The binder covers a mostly helical surface of an XRE family transcriptional regulator, where charged side chains lie among leucines and phenylalanines. All structures and binding effects here come from modeling, and none has been tested by experiment.

Target sequence: MAKQMTFKDLYLREKEKPTPAQSFIEDIAELTKRSANTVRMWLQGKQTPDALAQSLIAEKFDIDVSTLFPEN

Starting antibody Fv: VH: QVQLVQSGSELKKPGASVKVSCKASEYTFTKHLMNWVKQAPGQGFEWMGWILPSVGKTTYAQGFTGRFVFSLDTSVSTAYLQISSLKAEDTATYYCANIRGGPIAYWGQGTTVTVSS VL: DVVMTQTPPSLPVNPGEPASISCRSSQSLLKYSYLTILHWYLQKPGQSPQLLIYKISNRASGVPDRFSGSGSGTDFTLKISWVEAEDVGVYFCSQDRAFSYTFGGGTKLEIK

Predicted starting complex, target first:
């Protein structure tokens, strides 16, 4: 017997979709082959992306790596 | 604007090797991924992988992890594709290609490698 | 890997008539807004490929406005409002998930 989707079930499905910020984090994680938590650590300044990760991010956004990561 | 100029077509026998060059006319050669793409006669495209000149890091697509080697000479802004132990199925046109933000935006003119007995 | 399935493989068209080319991905290309990107290329006879449409619907520089791209999820379409003789060639879709590229098999556009 298939369970019907209630109005509340529909809302909960939509609520579970990522926010724009979460989507950005997940995209960067996939791009660099790192976890979402690692990307959050980069954003918090607790870790720094390595040279490869910096280059891939810079290439994706077509922004010079030294502009995007000026503290290197 | 980026221009990618590749070396000339090659006729080879099975078991030989070939090295295709791709010279980039740009001042930022080291900052962009250099892709290699194969197009067999009458067929579509197979992405072979890329090399990032600034780091020297390579990525090979599945199916291209053996006899195919990407390399660089940054002093002359040139990327290389070397194929060893050539087989008949390596007969194809090979392209070097740069991306900008996602799409492959700039393609070399192609180098045709023909492998025949 | 994301498989791109392109139809039709051959498309004969009279000059001045519309054309439509379909591209289907094995996975949704709308999972992430920054990563999942679909592009279209044209390879004219004897030439290397050229970028035609990027990011689903954006025309590359110099591409006439009779070319348009659309689609979402797994289904994408390239349309030519009216075909001209210079449009002859092979059209390819591609995706660039995390700089890992796959291409459709191609659609050869021919003048009837």
């Amino acid at each position: 017997m298939a369970k019907q989707m209630t109005f509340k079930d529909l809302y909960l499905r939509e609520k579970e979709k990522p926010t724009p910020a979460q989507s950005f984090i997940e995209d960067i994680a996939e791009l660099t082959k790192r976890s979402a938590n690692t990307v959050r650590m980069w954003l918090q300044g607790k870790q720094t992306p390595d040279a490869l990760a910096q280059s891939l991010i810079a290439e994706k956004f077509d922004i010079d790596v030294s502009t995007l990561f000026p503290e290197n | 604007q980026v221009q990618l100029v590749q070396s000339g077509s090659e006729l080879k026998k099975p078991g030989a090797s070939v090295k295709v060059s791709c010279k980039a006319s740009e001042y930022t050669f080291t900052k962009h991924l250099m892709n290699w793409v194969k197009q067999a006669p009458g067929q579509g495209f197979e992405w072979m992988g890329w090399i990032l000149p600034s780091v020297g890091k390579t990525t090979y697509a599945q199916g291209f992890t053996g006899r195919f080697v990407f390399s660089l000479d940054t002093s002359v802004s040139t990327a290389y594709l070397q194929i060893s132990s050539l087989k008949a199925e390596d007969t194809a046109t090979y392209y070097c290609a740069n991306i900008r933000g996602g799409p492959i935006a700039y393609w070399g003119q192609g180098t045709t490698v023909t492998v025949s007995s | 890997d994301v498989v791109m399935t392109q139809t039709p493989p051959s498309l004969p068209v009279n000059p001045g008539e519309p054309a439509s080319i379909s591209c289907r991905s094995s996975q949704s290309l709308l999972k992430y807004s920054y990563l999942t990107i679909l592009h279209w290329y044209l390879q004219k006879p004897g030439q290397s490929p050229q970028l035609l449409i990027y990011k689903i619907s954006n025309r590359a520089s110099g591409v006439p406005d009779r070319f348009s791209g659309s689609g979402s999820g797994t289904d994408f379409t390239l349309k030519i409002s009216w075909v001209e003789a210079e449009d002859v060639g092979v059209y390819f879709c591609s995706q660039d998930r995390a700089f890992s590229y796959t291409f459709g098999g191609g659609t050869k556009l021919e003048i009837k």

Numbering runs sequentially along each chain. Binder residues are marked VH or VL, and unmarked residues are the target's. The starting design is the first lead.

VH His32 packs against Glu59 and hydrogen-bonds to it. What is the net effect of VH His32 to Trp? A predicted loss in binding. The mutant cannot be placed reliably on the target, perhaps because the larger ring fits poorly beside Glu59.

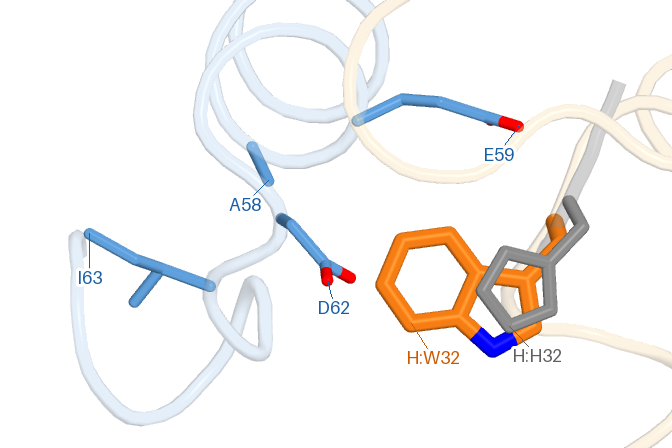
VH His32 to Trp near Glu59 and Asp62, with the old side chain gray, the new one orange and target residues blue. Throughout, dashed lines are the polar contacts of just the one model drawn; the text counts only contacts that most of the models share.

Does combining VH Lys57 to Pro, VL Leu35 to Phe and VL Asp96 to Tyr hurt or help? The first rests on Leu52, the second on Asp27, Glu30 and Leu31, and the third salt-bridges Lys60. It is predicted to hurt badly. No dependable pose emerges; removing the charge that pairs with Lys60 is one possible cause.

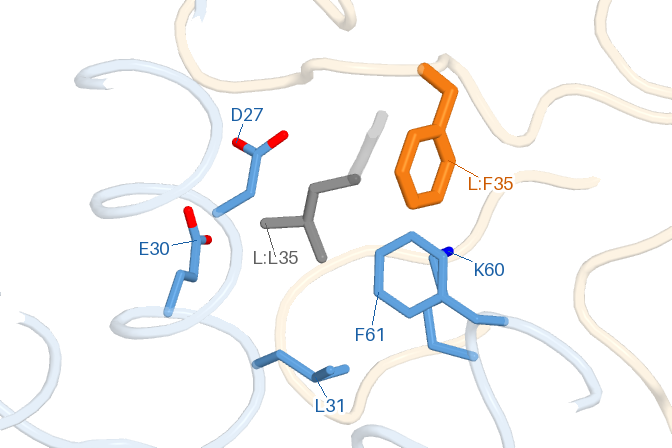
VL Leu35 to Phe, laid onto the earlier pose, near Asp27, Glu30, Leu31 and Lys60.

VH Leu33 packs on Glu59, VL Tyr32 on Asp27, and VL Tyr34 on Phe24 and Phe61. Do VH Leu33 to Trp, VL Tyr32 to Phe and VL Tyr34 to Phe compromise binding? Yes, according to the model. The pose becomes uncertain, so added bulk and missing hydroxyls both remain suspects.

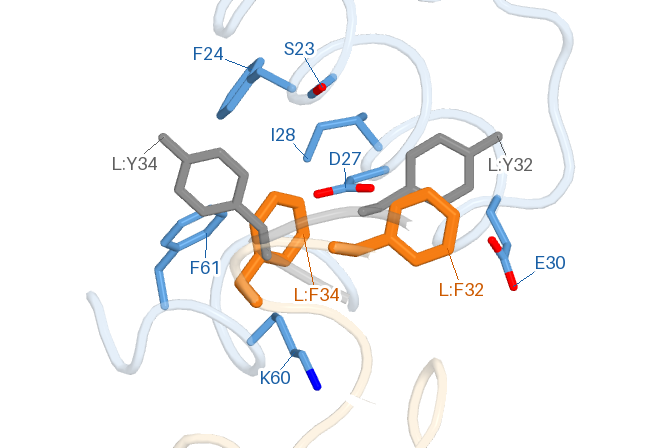
VL Tyr32 and Tyr34 to Phe near Phe24, Asp27 and Phe61.

VH His32 hydrogen-bonds to Glu59, and VH Gly101 does so backbone to backbone. Would a mutant with VH His32 to Asn and VH Gly101 to Lys outcompete the current lead? No, it is expected to lose. Its placement is doubtful, even though lysine might seem suited to the acidic neighbors.

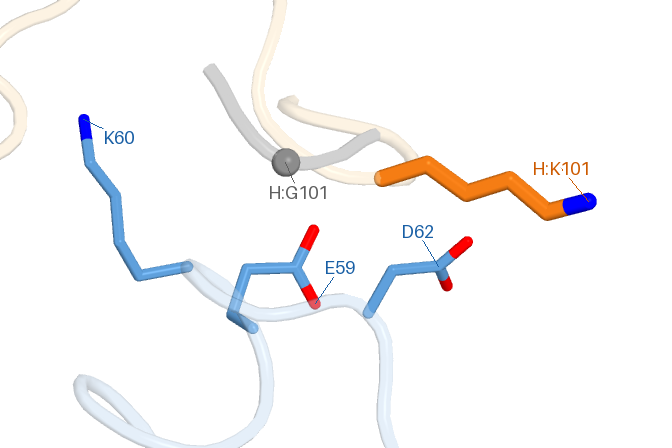
VH Gly101 to Lys near Glu59, Lys60 and Asp62.

VL Ser33 grazes Asp27, while VL Leu35 packs on Asp27, Glu30 and Leu31. What is the net effect of VL Ser33 to Asn with VL Leu35 to Pro? Essentially none is predicted, and the lead stays. The proline only brushes Lys60, but the asparagine hydrogen-bonds to Asp27 and the backbones of Pro20 and Ser23, possibly offsetting the lost packing.

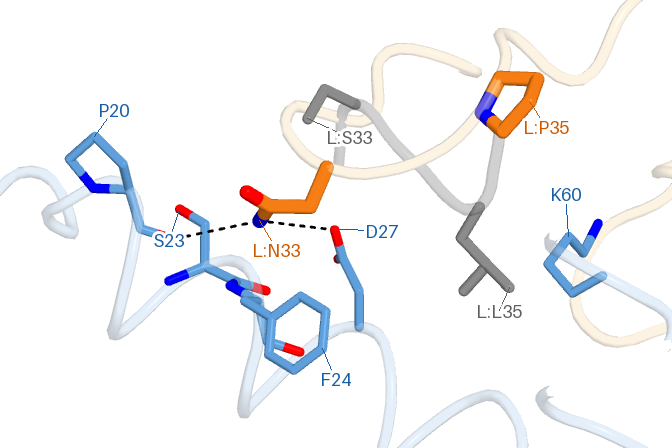
VL Ser33 to Asn and Leu35 to Pro near Ser23, Asp27 and Lys60, with the old binder laid onto the new pose.

Do VH Leu52 to Ile, VH Gly101 to Thr and VL Ser33 to Thr hurt or help? The originals respectively pack on Ser55, bond to the Glu59 backbone and skim Asp27. They hurt predicted binding, leaving no trustworthy pose. Each introduces branching next to the backbone, which may be awkward in these loops.

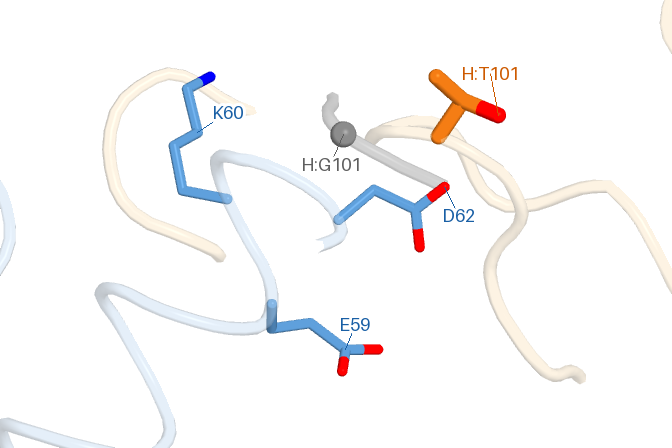
VH Gly101 to Thr near Glu59, Lys60 and Asp62.

VH Ile99 packs on Glu59, whose backbone VH Gly101 holds. Does VH Ile99 to Thr with VH Gly101 to Leu compromise binding? Yes, in the prediction, and the binder's position is unresolved. Reduced packing or crowding at the former glycine could be responsible.

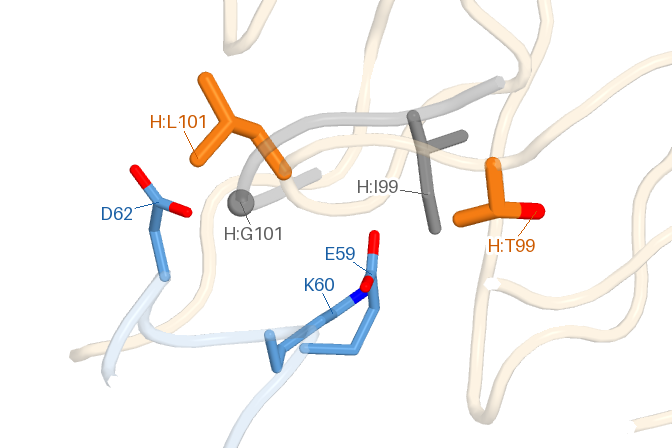
VH Ile99 to Thr and Gly101 to Leu near Glu59, Lys60 and Asp62.

VH Lys57 lies against Leu52, VL Tyr32 against Asp27, and VL Arg97 salt-bridges Glu30. Would VH Lys57 to Thr, VL Tyr32 to Val and VL Arg97 to Phe together outcompete the current lead? Plausibly not; the model has them evenly matched, so the lead stands. The threonine still packs on Leu52 and the phenylalanine on Glu30, while the valine meets Pro18 and Ser23. These contacts may be adequate replacements.

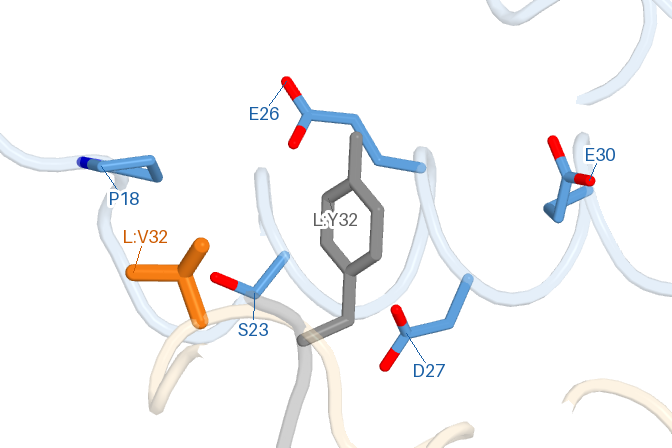
VL Tyr32 to Val near Pro18, Ser23 and Asp27.

What is the net effect of VL Arg97 to Met alone, at the residue that packs on and salt-bridges Glu30? No appreciable change is predicted, and the substitution is not kept. Methionine hardly reaches Glu30, suggesting that this salt bridge contributes little.

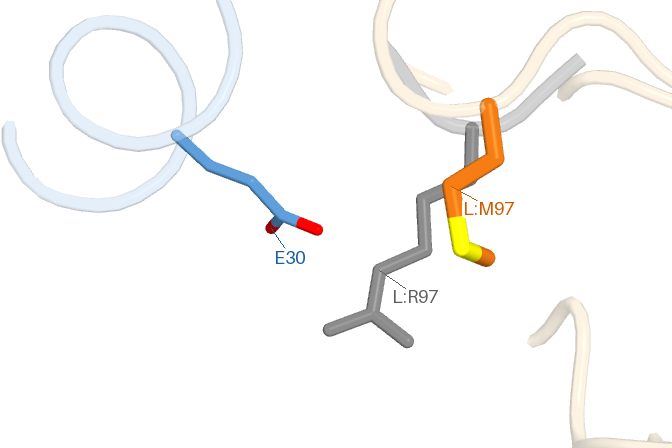
VL Arg97 to Met beside Glu30.

VH Ser54 brushes Ser55, VH Gly101 bonds to the Glu59 backbone, and VH Gly102 grazes Lys60. Do VH Ser54 to Asp, Gly101 to Asn and Gly102 to Asp hurt or help? They are expected to hurt. No pose is convincing; the loop may need its glycines, or the acidic surface may repel added negative charge.

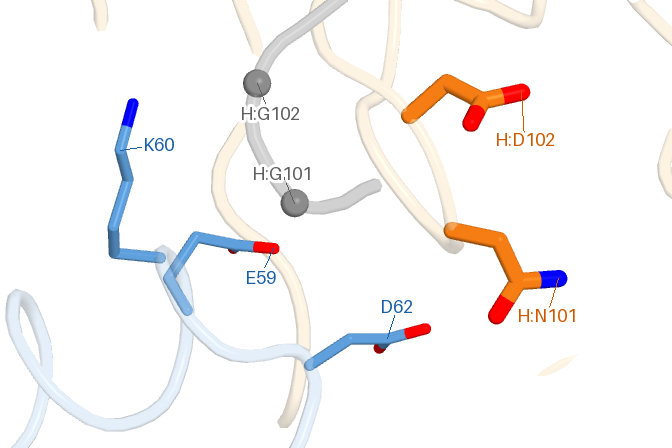
VH Gly101 to Asn and Gly102 to Asp, laid onto the earlier pose, near Glu59, Lys60 and Asp62.

VH Gly102 lightly touches Lys60, and VL Tyr34 packs on Phe24 and Phe61. Do VH Gly102 to Tyr and VL Tyr34 to Asp compromise binding? Yes, as modeled. The mutant finds no clear placement, and aspartate is probably a poor partner for two aromatic rings, though its effect is not isolated.

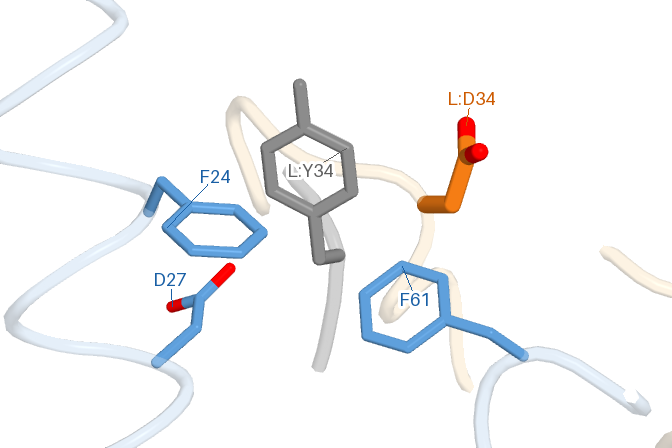
VL Tyr34 to Asp, laid onto the earlier pose, near Phe24, Asp27 and Phe61.

VH Leu33 packs on Glu59 and bonds to it through the backbone, while VL Ala98 rests on Glu30. Would VH Leu33 to Asn with VL Ala98 to Ile outcompete the current lead? No, it is predicted to fall behind. With the pose in doubt, lost packing cannot be distinguished from crowding.

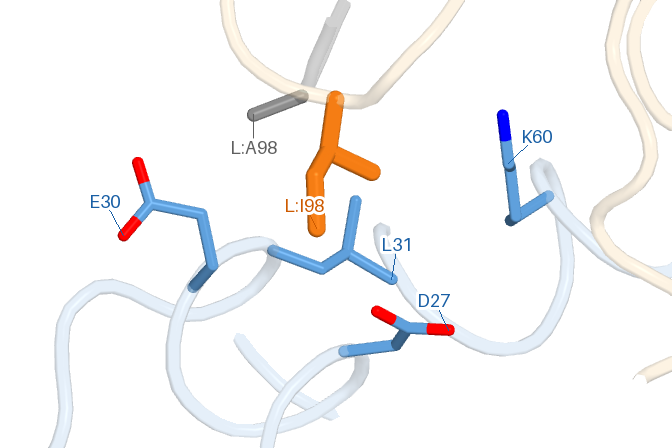
VL Ala98 to Ile near Glu30 and Leu31.

VL Ile37 makes only glancing contact with Lys60. What is the net effect of VL Ile37 to Asp? A predicted gain in binding, making this mutant the current lead. The aspartate has no steady target contact, but VL Tyr32 now packs on Glu30, VL Tyr34 packs on Ser23, and the VL Ser33 backbone bonds to Asp27, while VL Arg97 releases Glu30. The benefit may come from resettling the loop or from longer-range attraction to Lys60.

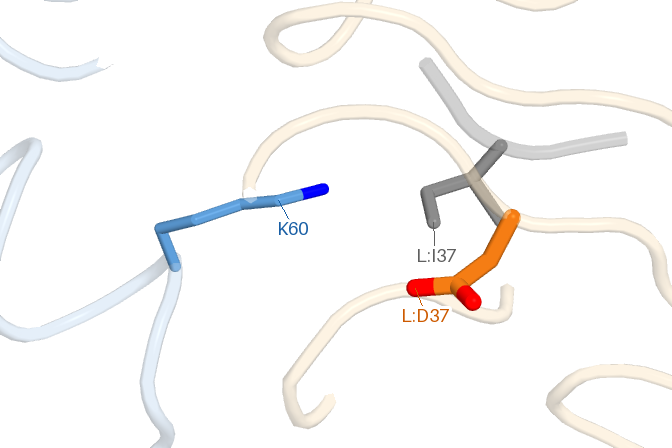
VL Ile37 to Asp near Lys60.

In this lead, VH Gly101 skims Glu59, Lys60 and Asp62. Does VH Gly101 to Ala hurt or help? It hurts predicted binding severely, and no reliable pose remains. A single methyl group is enough, suggesting that the position lacks room or needs a backbone shape that favors glycine. Either would fit the earlier losses involving this residue.

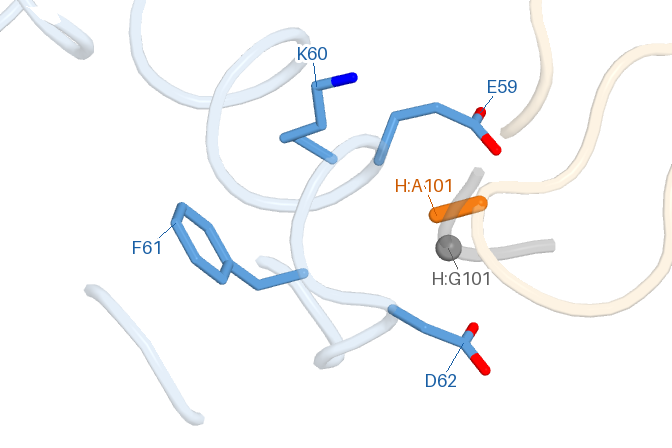
VH Gly101 to Ala near Glu59, Lys60, Phe61 and Asp62.

Do VH Val55 to Leu, VL Leu35 to Ile and VL Phe99 to Asp compromise binding? The valine brushes Ala51 and Leu52, the leucine packs on Asp27, Glu30 and Leu31, and the phenylalanine covers Leu31, Leu56, Glu59 and Lys60. No, they are a predicted improvement, and all three enter the lead. VH Leu55 packs on Ala51 and Leu52, VL Ile35 adds packing on Lys60, and VL Asp99 trades its packing for a salt bridge to Lys33. Closer nonpolar contact at the first two may contribute, but no substitution can be credited alone.

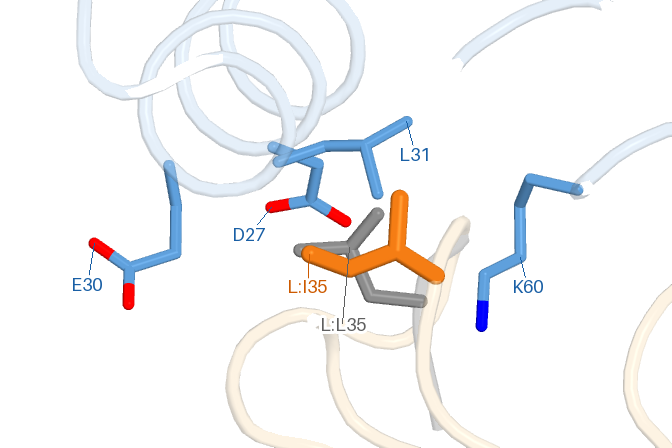
VL Leu35 to Ile near Asp27, Glu30, Leu31 and Lys60.

VH Pro103 has no steady target contact, and VL Asp99 pairs with Lys33. Would VH Pro103 to Ala with VL Asp99 to Leu outcompete the current lead? Yes, the model suggests it would, and both are kept. The alanine makes no steady contact either, but the leucine packs on Leu31, Leu56, Glu59 and Lys60. Salt bridges also form from VL Asp37 to Lys60 and VL Arg97 to Glu30, although two backbone hydrogen bonds disappear. Covering the target's leucines again is a likely benefit, though the alanine may matter too.

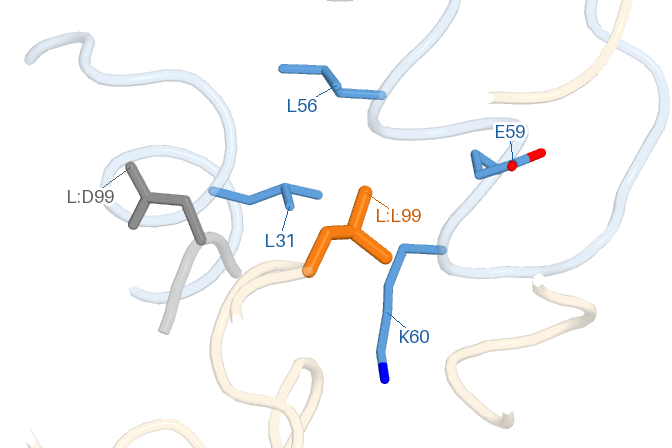
VL Asp99 to Leu near Leu31, Leu56, Glu59 and Lys60, with the old binder laid onto the new pose.

VH Ser54 grazes Ser55, and VH Leu55 packs on Ala51 and Leu52. What is the net effect of VH Ser54 to Asn with VH Leu55 to Ile? A computed loss in binding. The asparagine only brushes Ala51 and Ser55, and the isoleucine keeps Leu52 but loses Ala51. That loss, with fewer VL contacts, may outweigh gains elsewhere in VH.

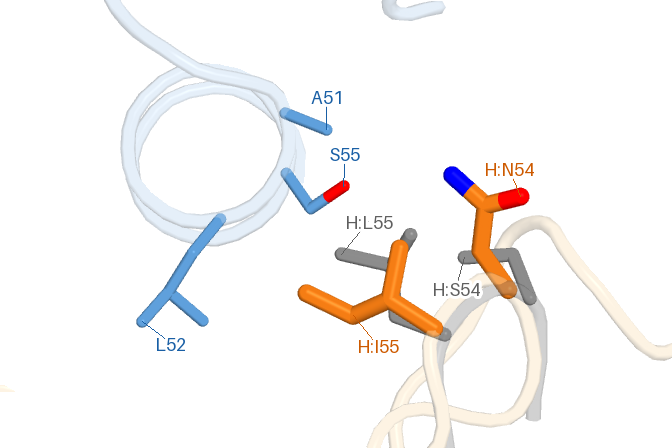
VH Ser54 to Asn and Leu55 to Ile near Ala51, Leu52 and Ser55.

VH Ile99 packs on Glu59, and VL Ile35 spans Asp27, Glu30, Leu31 and Lys60. Do VH Ile99 to His and VL Ile35 to Trp hurt or help? They are predicted to hurt. The histidine packs on Glu59 and Lys60 and bonds to the Glu59 backbone, but the tryptophan contacts only Asp27. Its hydrogen bond there may not repay the lost packing.

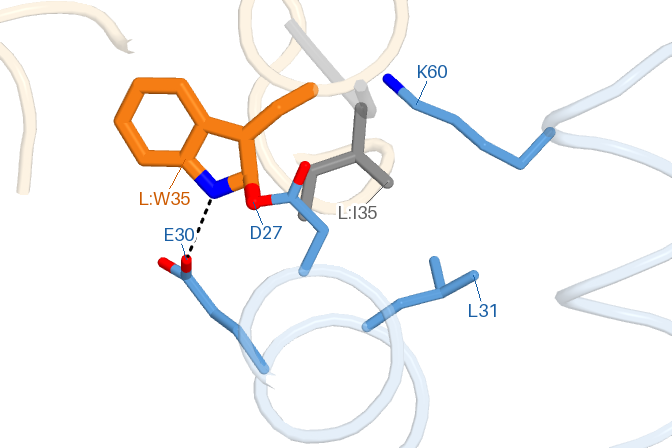
VL Ile35 to Trp near Asp27, Glu30, Leu31 and Lys60.

The best design overall carries VH Val55 to Leu and Pro103 to Ala, plus VL Leu35 to Ile, Ile37 to Asp and Phe99 to Leu. It is predicted to bind far better than the start, with moderate confidence in the modeled interface.

Final sequence: VH: QVQLVQSGSELKKPGASVKVSCKASEYTFTKHLMNWVKQAPGQGFEWMGWILPSLGKTTYAQGFTGRFVFSLDTSVSTAYLQISSLKAEDTATYYCANIRGGAIAYWGQGTTVTVSS VL: DVVMTQTPPSLPVNPGEPASISCRSSQSLLKYSYITDLHWYLQKPGQSPQLLIYKISNRASGVPDRFSGSGSGTDFTLKISWVEAEDVGVYFCSQDRALSYTFGGGTKLEIK

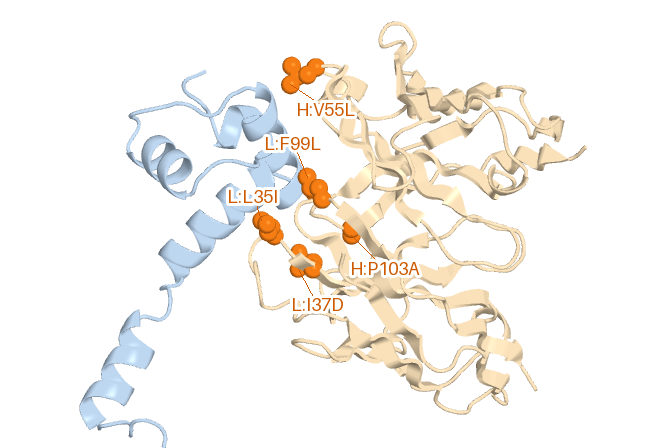
The final complex, with the target pale blue, the binder pale orange and side chains that differ from the start as orange spheres.

For this target, the predictions favor medium-sized aliphatic side chains over the nonpolar patches: VL Ile35 and VL Leu99 on Leu31, the latter also on Leu56, and VH Leu55 on Ala51 and Leu52. They favor retaining VH His32, Leu33 and Ile99 around Glu59, and VL Tyr34 against Phe24. Acidic VL Asp37 and Asp96 suit Lys60, whereas the salt bridge from VL Arg97 to Glu30 looks dispensable. The clearest thing to avoid is any side chain in place of VH Gly101. Tryptophan at VH 32 also fares poorly, as do aromatic rings at VL 35, though those appear only alongside other substitutions.